Q: A tryptophan in one of the target's loops stands out at this site. The target is an L,D-TPase catalytic domain-containing protein from Thiobacillus: MRFSLNALLAAVILGISTISRAAGGGDWVLVDTQALTLTVFSAENRVLARFHNIAIGSGGVAEIHRRGDETTPRGIFHVTWVDRHSRFNTFYGLDYPSAPVARHAYDAGNLSQAQFDAVMQALRHHRTPPQDTPLGGQIGIHGLGGGNPDVQQAVNWTNGCVALTNRDIRRLAQWMHVGTRVIIR

The starting minibinder is: MPDRFYVNSENTIEELKEMLRVAASLIAEVIKQMKENGFGSPANDDLKIFLKKLIRYYEKAQRELAKK

The two are predicted to dock like this:
């Protein structure tokens, strides 16, 4: 009887700590495609870090990225996968195409019903959407790998991803995980 | 205004000339790095991507300048 009461109190305390830790994972990322900065915010919108030397797609910025157009899409995304052994040092994959983009493409006749349904189903379950539709994919945040830092500073060189230096992508890792919200504007 | 430029029809003549100068300098730097690594080395795989993008950037800037 006495042991059961103490075990109940310990379980309640551990449960509170678990709930508090889950609620505290609200850090999020803003990519400013005009300023070419990546800023990490706390859940309370305090600046935790800012990285100034980012590169975006060589096609510039678009509302709708299409396979091969080399544009960085604006929107609200979440990290759905991570590759820590990427050729680019680390790769954080985003859930592009987003629901608004997929809806627009479907309504315009640029996705089949099956493609649209697969994208929407993946997004509803917080998974990476199909990457092989006309909207393409493989949009993420990554480092340089064996690239040149002076090129990174001078030009936007990606096929649509957001690139940081290898130093900065390693620093970003302390805030990045599956589920992290990323806003590209 | 960001320090780097997108090559498009809105760029000024002065911007395009600077982009050409910077691109030529970076092309030379990347080629030098590839030579130092040894042509054919897998260490050049990412530099080849950069070289290809720089050449396209240079050519696009030349085309936009010619339209002025």
């Amino acid at each position: 009887m006495r042991f059961s009461l103490n075990a109940l109190l310990a379980a309640v305390i551990l449960g509170i700590s678990t709930i508090s830790r889950a609620a505290g994972g609200g850090d999020w990322v803003l990519v400013d495609t005009q300023a070419l900065t990546l800023t990490v915010f706390s859940a309370e919108n305090r600046v935790l870090a800012r990285f100034h030397n980012i590169a975006i797609g060589s096609g510039g910025v678009a509302e709708i990225h299409r396979r091969g157009d080399e544009t960085t899409p604006r929107g609200i995304f979440h990290v759905t996968w991570v590759d820590r052994h990427s050729r680019f040092n680390t790769f954080y994959g985003l859930d592009y195409p987003s629901a608004p983009v997929a809806r627009h493409a479907y309504d315009a006749g640029n996705l089949s019903q099956a493609q649209f349904d697969a994208v929407m189903q993946a997004l509803r379950h917080h998974r990476t959407p199909p990457q092989d539709t006309p909207l393409g994919g493989q949009i993420g945040i990554h480092g340089l790998g064996g690239g040149n830092p002076d090129v990174q500073q001078a030009v936007n060189w990606t096929n649509g991803c957001v690139a940081l230096t290898n130093r900065d992508i390693r620093r970003l890792a302390q805030w990045m995980h599956v589920g992290t919200r990323v806003i590209i504007r | 205004m960001p320090d780097r430029f997108y090559v498009n029809s809105e760029n000024t003549i002065e911007e395009l000339k600077e982009m050409l100068r910077v691109a030529a300098s970076l092309i030379a730097e990347v080629i030098k790095q590839m030579k130092e690594n040894g042509f054919g080395s897998p260490a050049n795989d990412d530099l080849k991507i950069f070289l290809k993008k720089l050449i396209r950037y240079y050519e696009k800037a030349q085309r936009e300048l010619a339209k002025k």

How do they meet?

A: The binder's second helix lies against that tryptophan, Trp157, while its first helix meets target Asn148, Asp150 and Val151, and its N-terminal loop reaches target Asn156. Every structure and effect described here is computed, not measured. Each step is compared with the reference, the best design so far.

Q: Is the p.Asp45Glu plus p.Lys53Trp variant predicted to bind the target worse?

A: Yes, far worse. In the second helix, binder Lys53 makes a salt bridge with target Glu70 and hydrogen bonds to Ser58, Asn159 and the Trp157 backbone, while binder Asp45 only grazes target Arg87. The variant cannot be placed reliably. Tryptophan probably cannot replace lysine in that polar network, though the swaps aren't separated here.

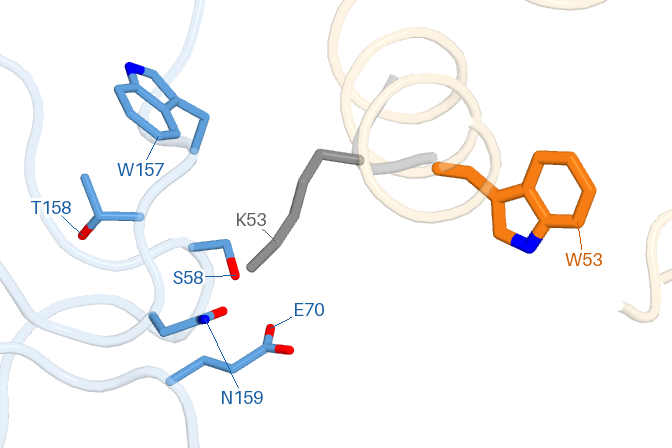
The p.Lys53Trp swap, old side chain gray and new orange, with target Ser58, Glu70, Trp157 and Asn159 in blue. The close-ups each come from a single predicted structure, whose polar contacts are dashed; only those that persist from model to model count as bonds in the text.

Q: Before I put p.Phe50Gln on the order sheet, tell me: does it hurt predicted binding?

A: No, it helps greatly in the prediction, and this becomes the reference. Like phenylalanine, this second-helix glutamine rests against target Gly147, Asn148, Val151 and Trp157, but it adds a hydrogen bond to the Asn148 backbone. Satisfying that backbone probably explains the gain, although contacts also shift elsewhere.

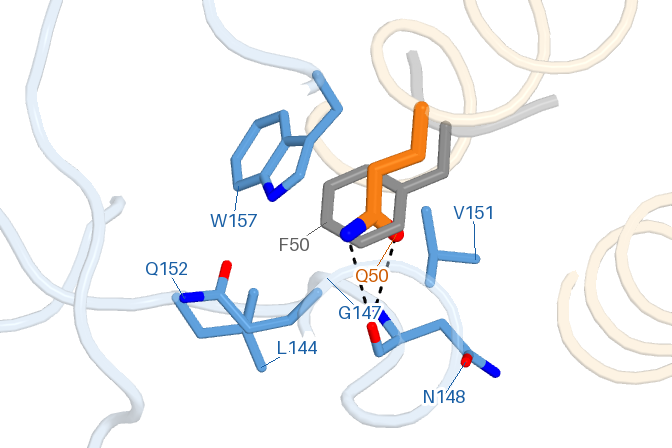
The p.Phe50Gln swap with target Gly147, Asn148, Val151 and Trp157.

Q: I'm tempted to drop p.Leu54Lys from the panel. Would that mean missing a better predicted binder?

A: No, drop it; predicted binding declines sharply. Binder Leu54, in the second helix, sits against target Val151 and Val155. The lysine variant has no dependable placement, plausibly because burying a charge against those valines is costly.

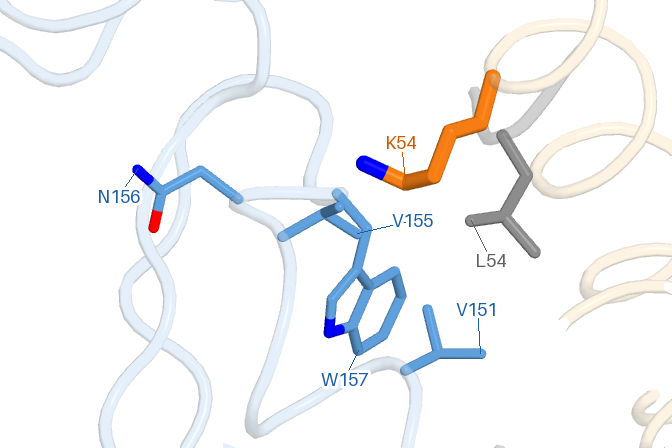
The p.Leu54Lys variant laid onto the reference pose, with target Val151 and Val155.

Q: Is p.Phe5Ile expected to bind worse?

A: No, about equally in the model, so the reference stays. Phe5, in the binder's loop, has no persistent target contact, and isoleucine only brushes target Ala154, so little changes at the interface.

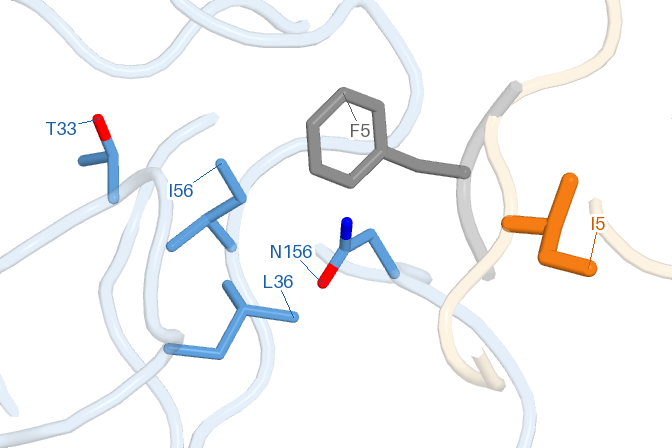
The p.Phe5Ile swap with target Thr33, Leu36, Ile56 and Asn156.

Q: Before I order p.Asp46Ile, does it hurt modelled binding?

A: No, modelled binding improves, and the swap is carried forward. Binder Asp46, in the second helix, forms a salt bridge with target Arg87 and a hydrogen bond to the Gly146 backbone. Isoleucine gives these up and nestles against Arg87, Phe88, Gly145, Gly147 and Trp157. This patch of aromatic rings and glycines seems to reward nonpolar packing over charge pairing.

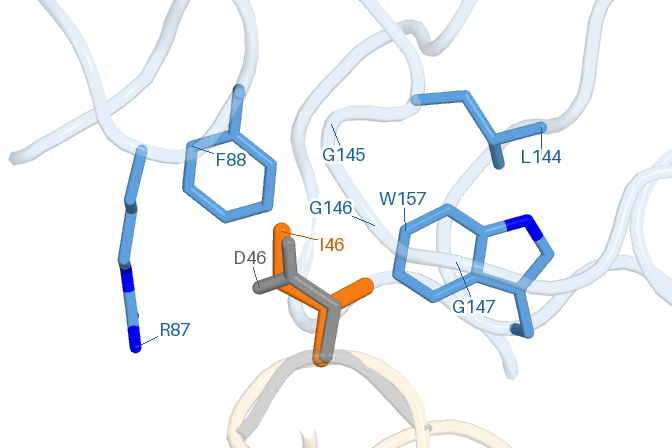
The p.Asp46Ile swap with target Arg87, Phe88, Gly145, Gly147 and Trp157.

Q: Would dropping p.Asp45Trp with p.Leu54Val mean missing a better predicted binder?

A: No, it is predicted to bind about the same, and neither swap is kept. Binder Trp45 trades the aspartate's salt bridge with target Arg87 for packing against both Arg87 and Phe88. The shorter binder Val54 still reaches target Val151, but not Val155. The swaps could each be neutral, or could offset each other.

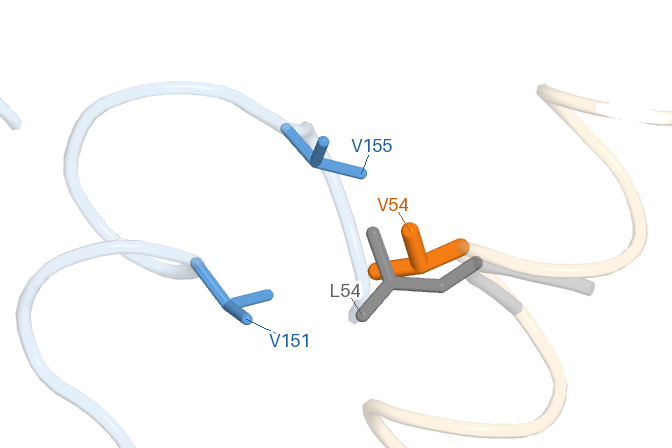
The p.Leu54Val swap with target Val151 and Val155.

Q: Is p.Gln33Glu with p.Asp45Glu going to bind worse in the prediction?

A: No, predicted binding is about equal, and the reference stands. Binder Glu33, in the first helix, retains glutamine's hydrogen bond to target Asn148, and binder Glu45 retains the salt bridge to target Arg87. Both apparently do their predecessors' jobs.

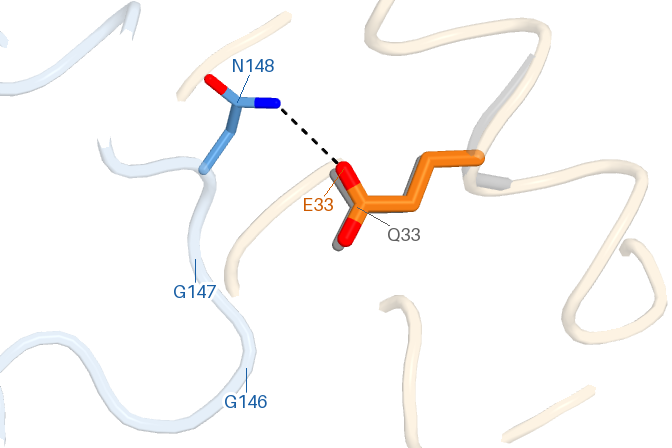
The p.Gln33Glu swap with target Gly146, Gly147 and Asn148.

Q: Before p.Ile46Val goes on the order sheet, is it expected to hurt?

A: No, it's essentially neutral in the model, so isoleucine stays. Valine holds on to target Phe88, Gly147 and Trp157 but loses Arg87 and Gly145. Binder Asp45 loses its salt bridge, while binder Ile49 picks up target Phe88. A smaller branched side chain appears sufficient.

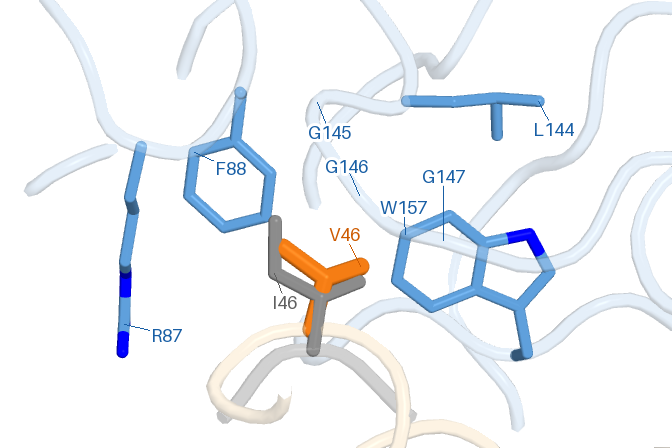
The p.Ile46Val swap with target Arg87, Phe88, Gly147 and Trp157.

Q: If I drop p.Ile46Met with p.Leu54Ile, do I miss a better predicted binder?

A: No, drop it; predicted binding falls a long way. Binder Met46 loses target Arg87 and Gly145, and binder Ile54 loses target Val155. Yet the variants with valine at either position lose those same contacts and hold level, so the contacts don't explain this fall. Side-chain shape may matter, but neither swap can be singled out.

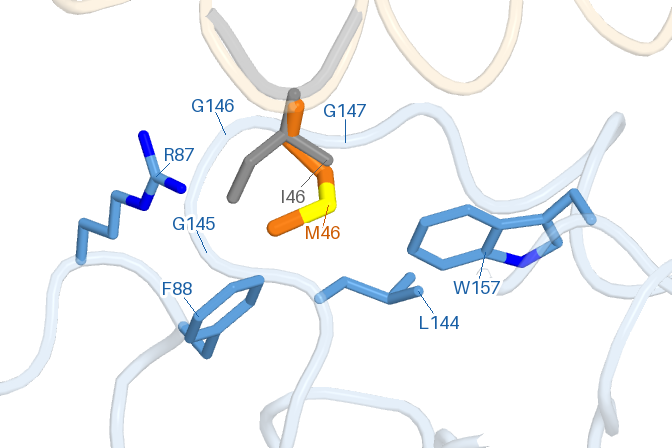
The p.Ile46Met swap with target Arg87, Phe88, Gly145 and Trp157.

Q: Is p.Gln33Glu alone predicted to bind worse?

A: No, it is modelled as about equal, and glutamine stays. Either side chain hydrogen bonds to target Asn148, which suggests that the added charge matters little here.

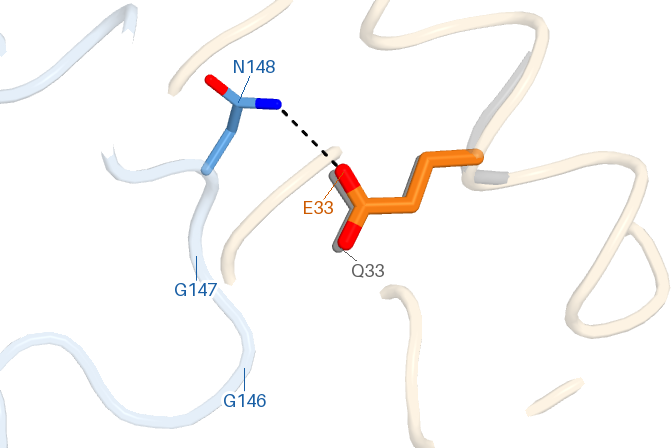
The p.Gln33Glu swap beside target Gly146, Gly147 and Asn148.

Q: Before I order p.Phe5Ile together with p.Ala23Leu, does the pair hurt predicted binding?

A: No, it is predicted to help, and both swaps enter the reference. Binder Ile5 keeps the contacts Phe5 has by now: a backbone-to-backbone hydrogen bond with target Ala154 and packing against Val155. In the first helix, binder Ala23 has no lasting target contact, whereas leucine just reaches Val155. Target Asn156 gains packing from binder Tyr57 and loses it from binder Arg4. These small shifts don't clearly explain the gain. The neutral result for p.Phe5Ile alone hints at a role for leucine, but it comes from an earlier reference, so the credit stays with the pair.

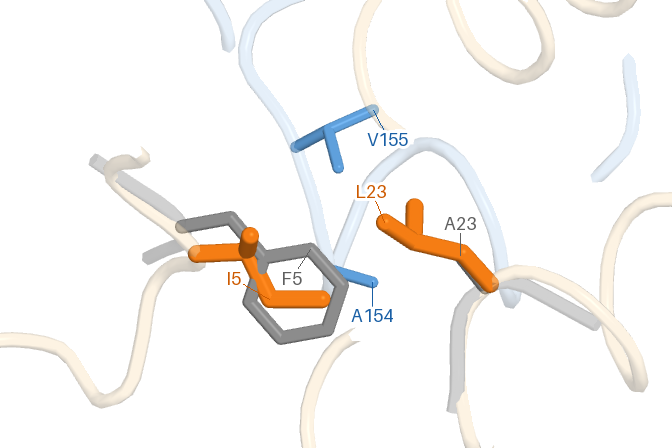
The p.Phe5Ile and p.Ala23Leu swaps with target Ala154 and Val155.

Q: I'm tempted to drop p.Gln50Lys with p.Leu54Met. Would I miss a predicted improvement?

A: No, drop it; modelled binding is much weaker, and no trustworthy arrangement emerges. Lysine may fit poorly where binder Gln50 bonds to the target's Asn148 backbone, or flexible methionine may replace leucine poorly against target Val151 and Val155. Either or both could be responsible.

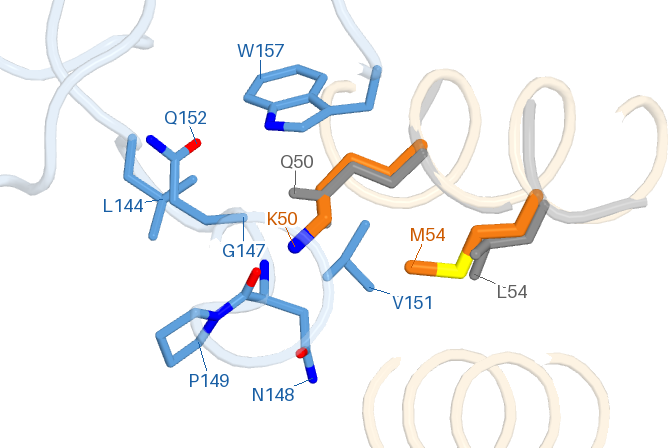
The p.Gln50Lys and p.Leu54Met variant laid onto the reference pose, with target Gly147, Asn148, Val151 and Trp157.

Q: Is p.Leu23Pro with p.Leu54Ala expected to bind worse?

A: Yes, far worse in the prediction, so neither is kept. Binder Pro23 loses leucine's light touch on target Val155, and binder Ala54 no longer holds Val151 or Val155. Binder Ile5 also slips off Val155. Proline may disrupt the first helix and alanine may leave a gap, but their effects aren't separated.

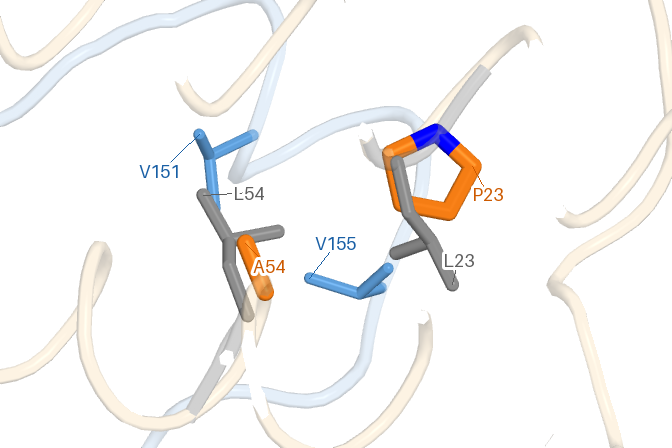
The p.Leu23Pro and p.Leu54Ala swaps with target Val151 and Val155.

Q: Before I order p.Ile46Val on the current reference, does it hurt modelled binding?

A: No, it's again predicted to be essentially neutral, and isn't adopted. Valine gives up target Arg87 and Gly145 but keeps Phe88, Gly147 and Trp157. Binder Ile49 again gains target Phe88, perhaps compensating.

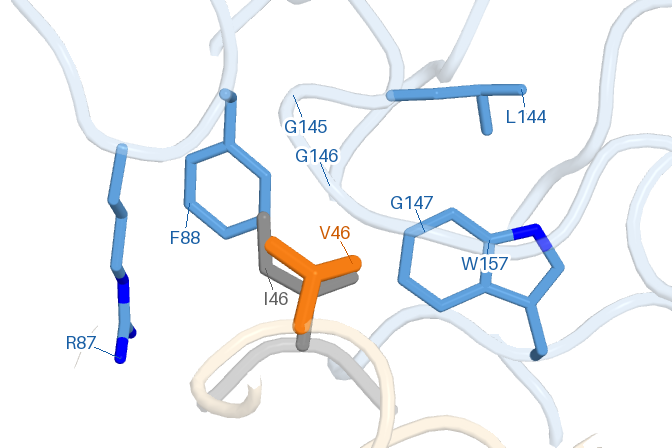
The p.Ile46Val swap beside target Phe88, Gly145, Gly147 and Trp157.

Q: Would dropping p.Glu29Lys mean missing a better predicted binder?

A: No, it is expected to bind about the same, so the reference holds. Binder Glu29, in the first helix, hydrogen bonds to target Asn148 but sits near the like-charged Asp150. Lysine makes a salt bridge with Asp150 and loses the hydrogen bond, plausibly an even trade.

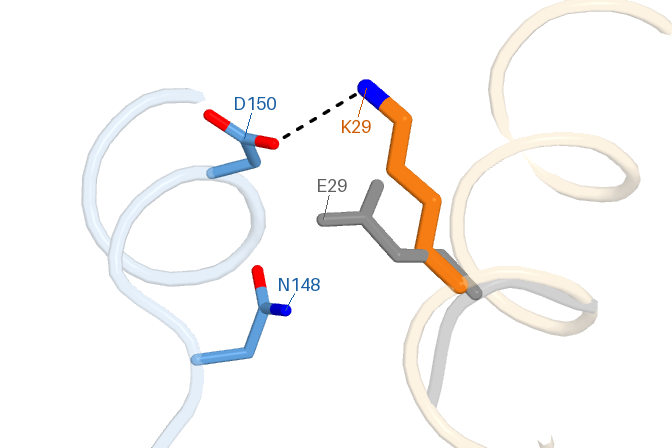
The p.Glu29Lys swap with target Asn148 and Asp150.

Q: Which design comes out best overall?

A: The one carrying p.Phe5Ile, p.Ala23Leu, p.Asp46Ile and p.Phe50Gln. It is predicted to bind far better than the start, with a confidently modelled interface.

Its sequence is: MPDRIYVNSENTIEELKEMLRVLASLIAEVIKQMKENGFGSPANDILKIQLKKLIRYYEKAQRELAKK

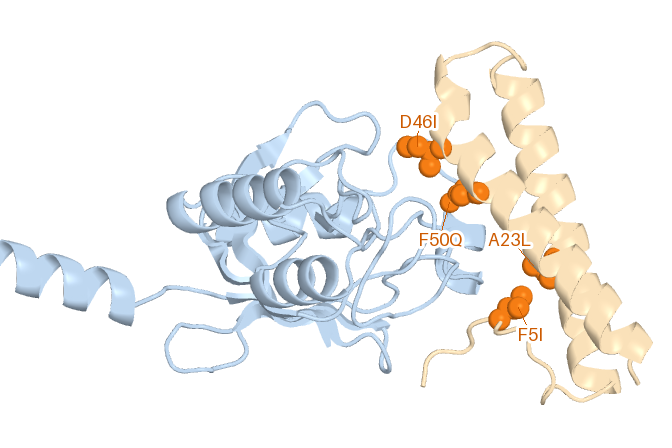
The whole final complex, target pale blue and binder pale orange, with side chains that differ from the start as orange spheres.

Q: So what does this target want from a binder?

A: The predictions favor an interface built around the binder's second helix. Position 46 suits a branched nonpolar residue, isoleucine or valine, against target Phe88 and Trp157. Position 50 suits glutamine, which packs while bonding to the target's Asn148 backbone. Lysine at 53 serves the polar cluster around target Glu70, and leucine at 54 covers target Val151 and Val155, with valine tolerated in one paired swap.

Binder Ile5 and Leu23 are favored together near target Val155. Binder Arg4 supplies a web of hydrogen bonds, Arg56 pairs with target Glu70, and binder Tyr57 lies against target Val155 and Asn156, though no step varies them. Binder positions 29, 33 and 45 appear more forgiving.

The predictions argue against lysine at 54. From paired swaps only, they also counsel caution over tryptophan at 53, lysine at 50, methionine at 46, proline at 23, and alanine, isoleucine or methionine at 54.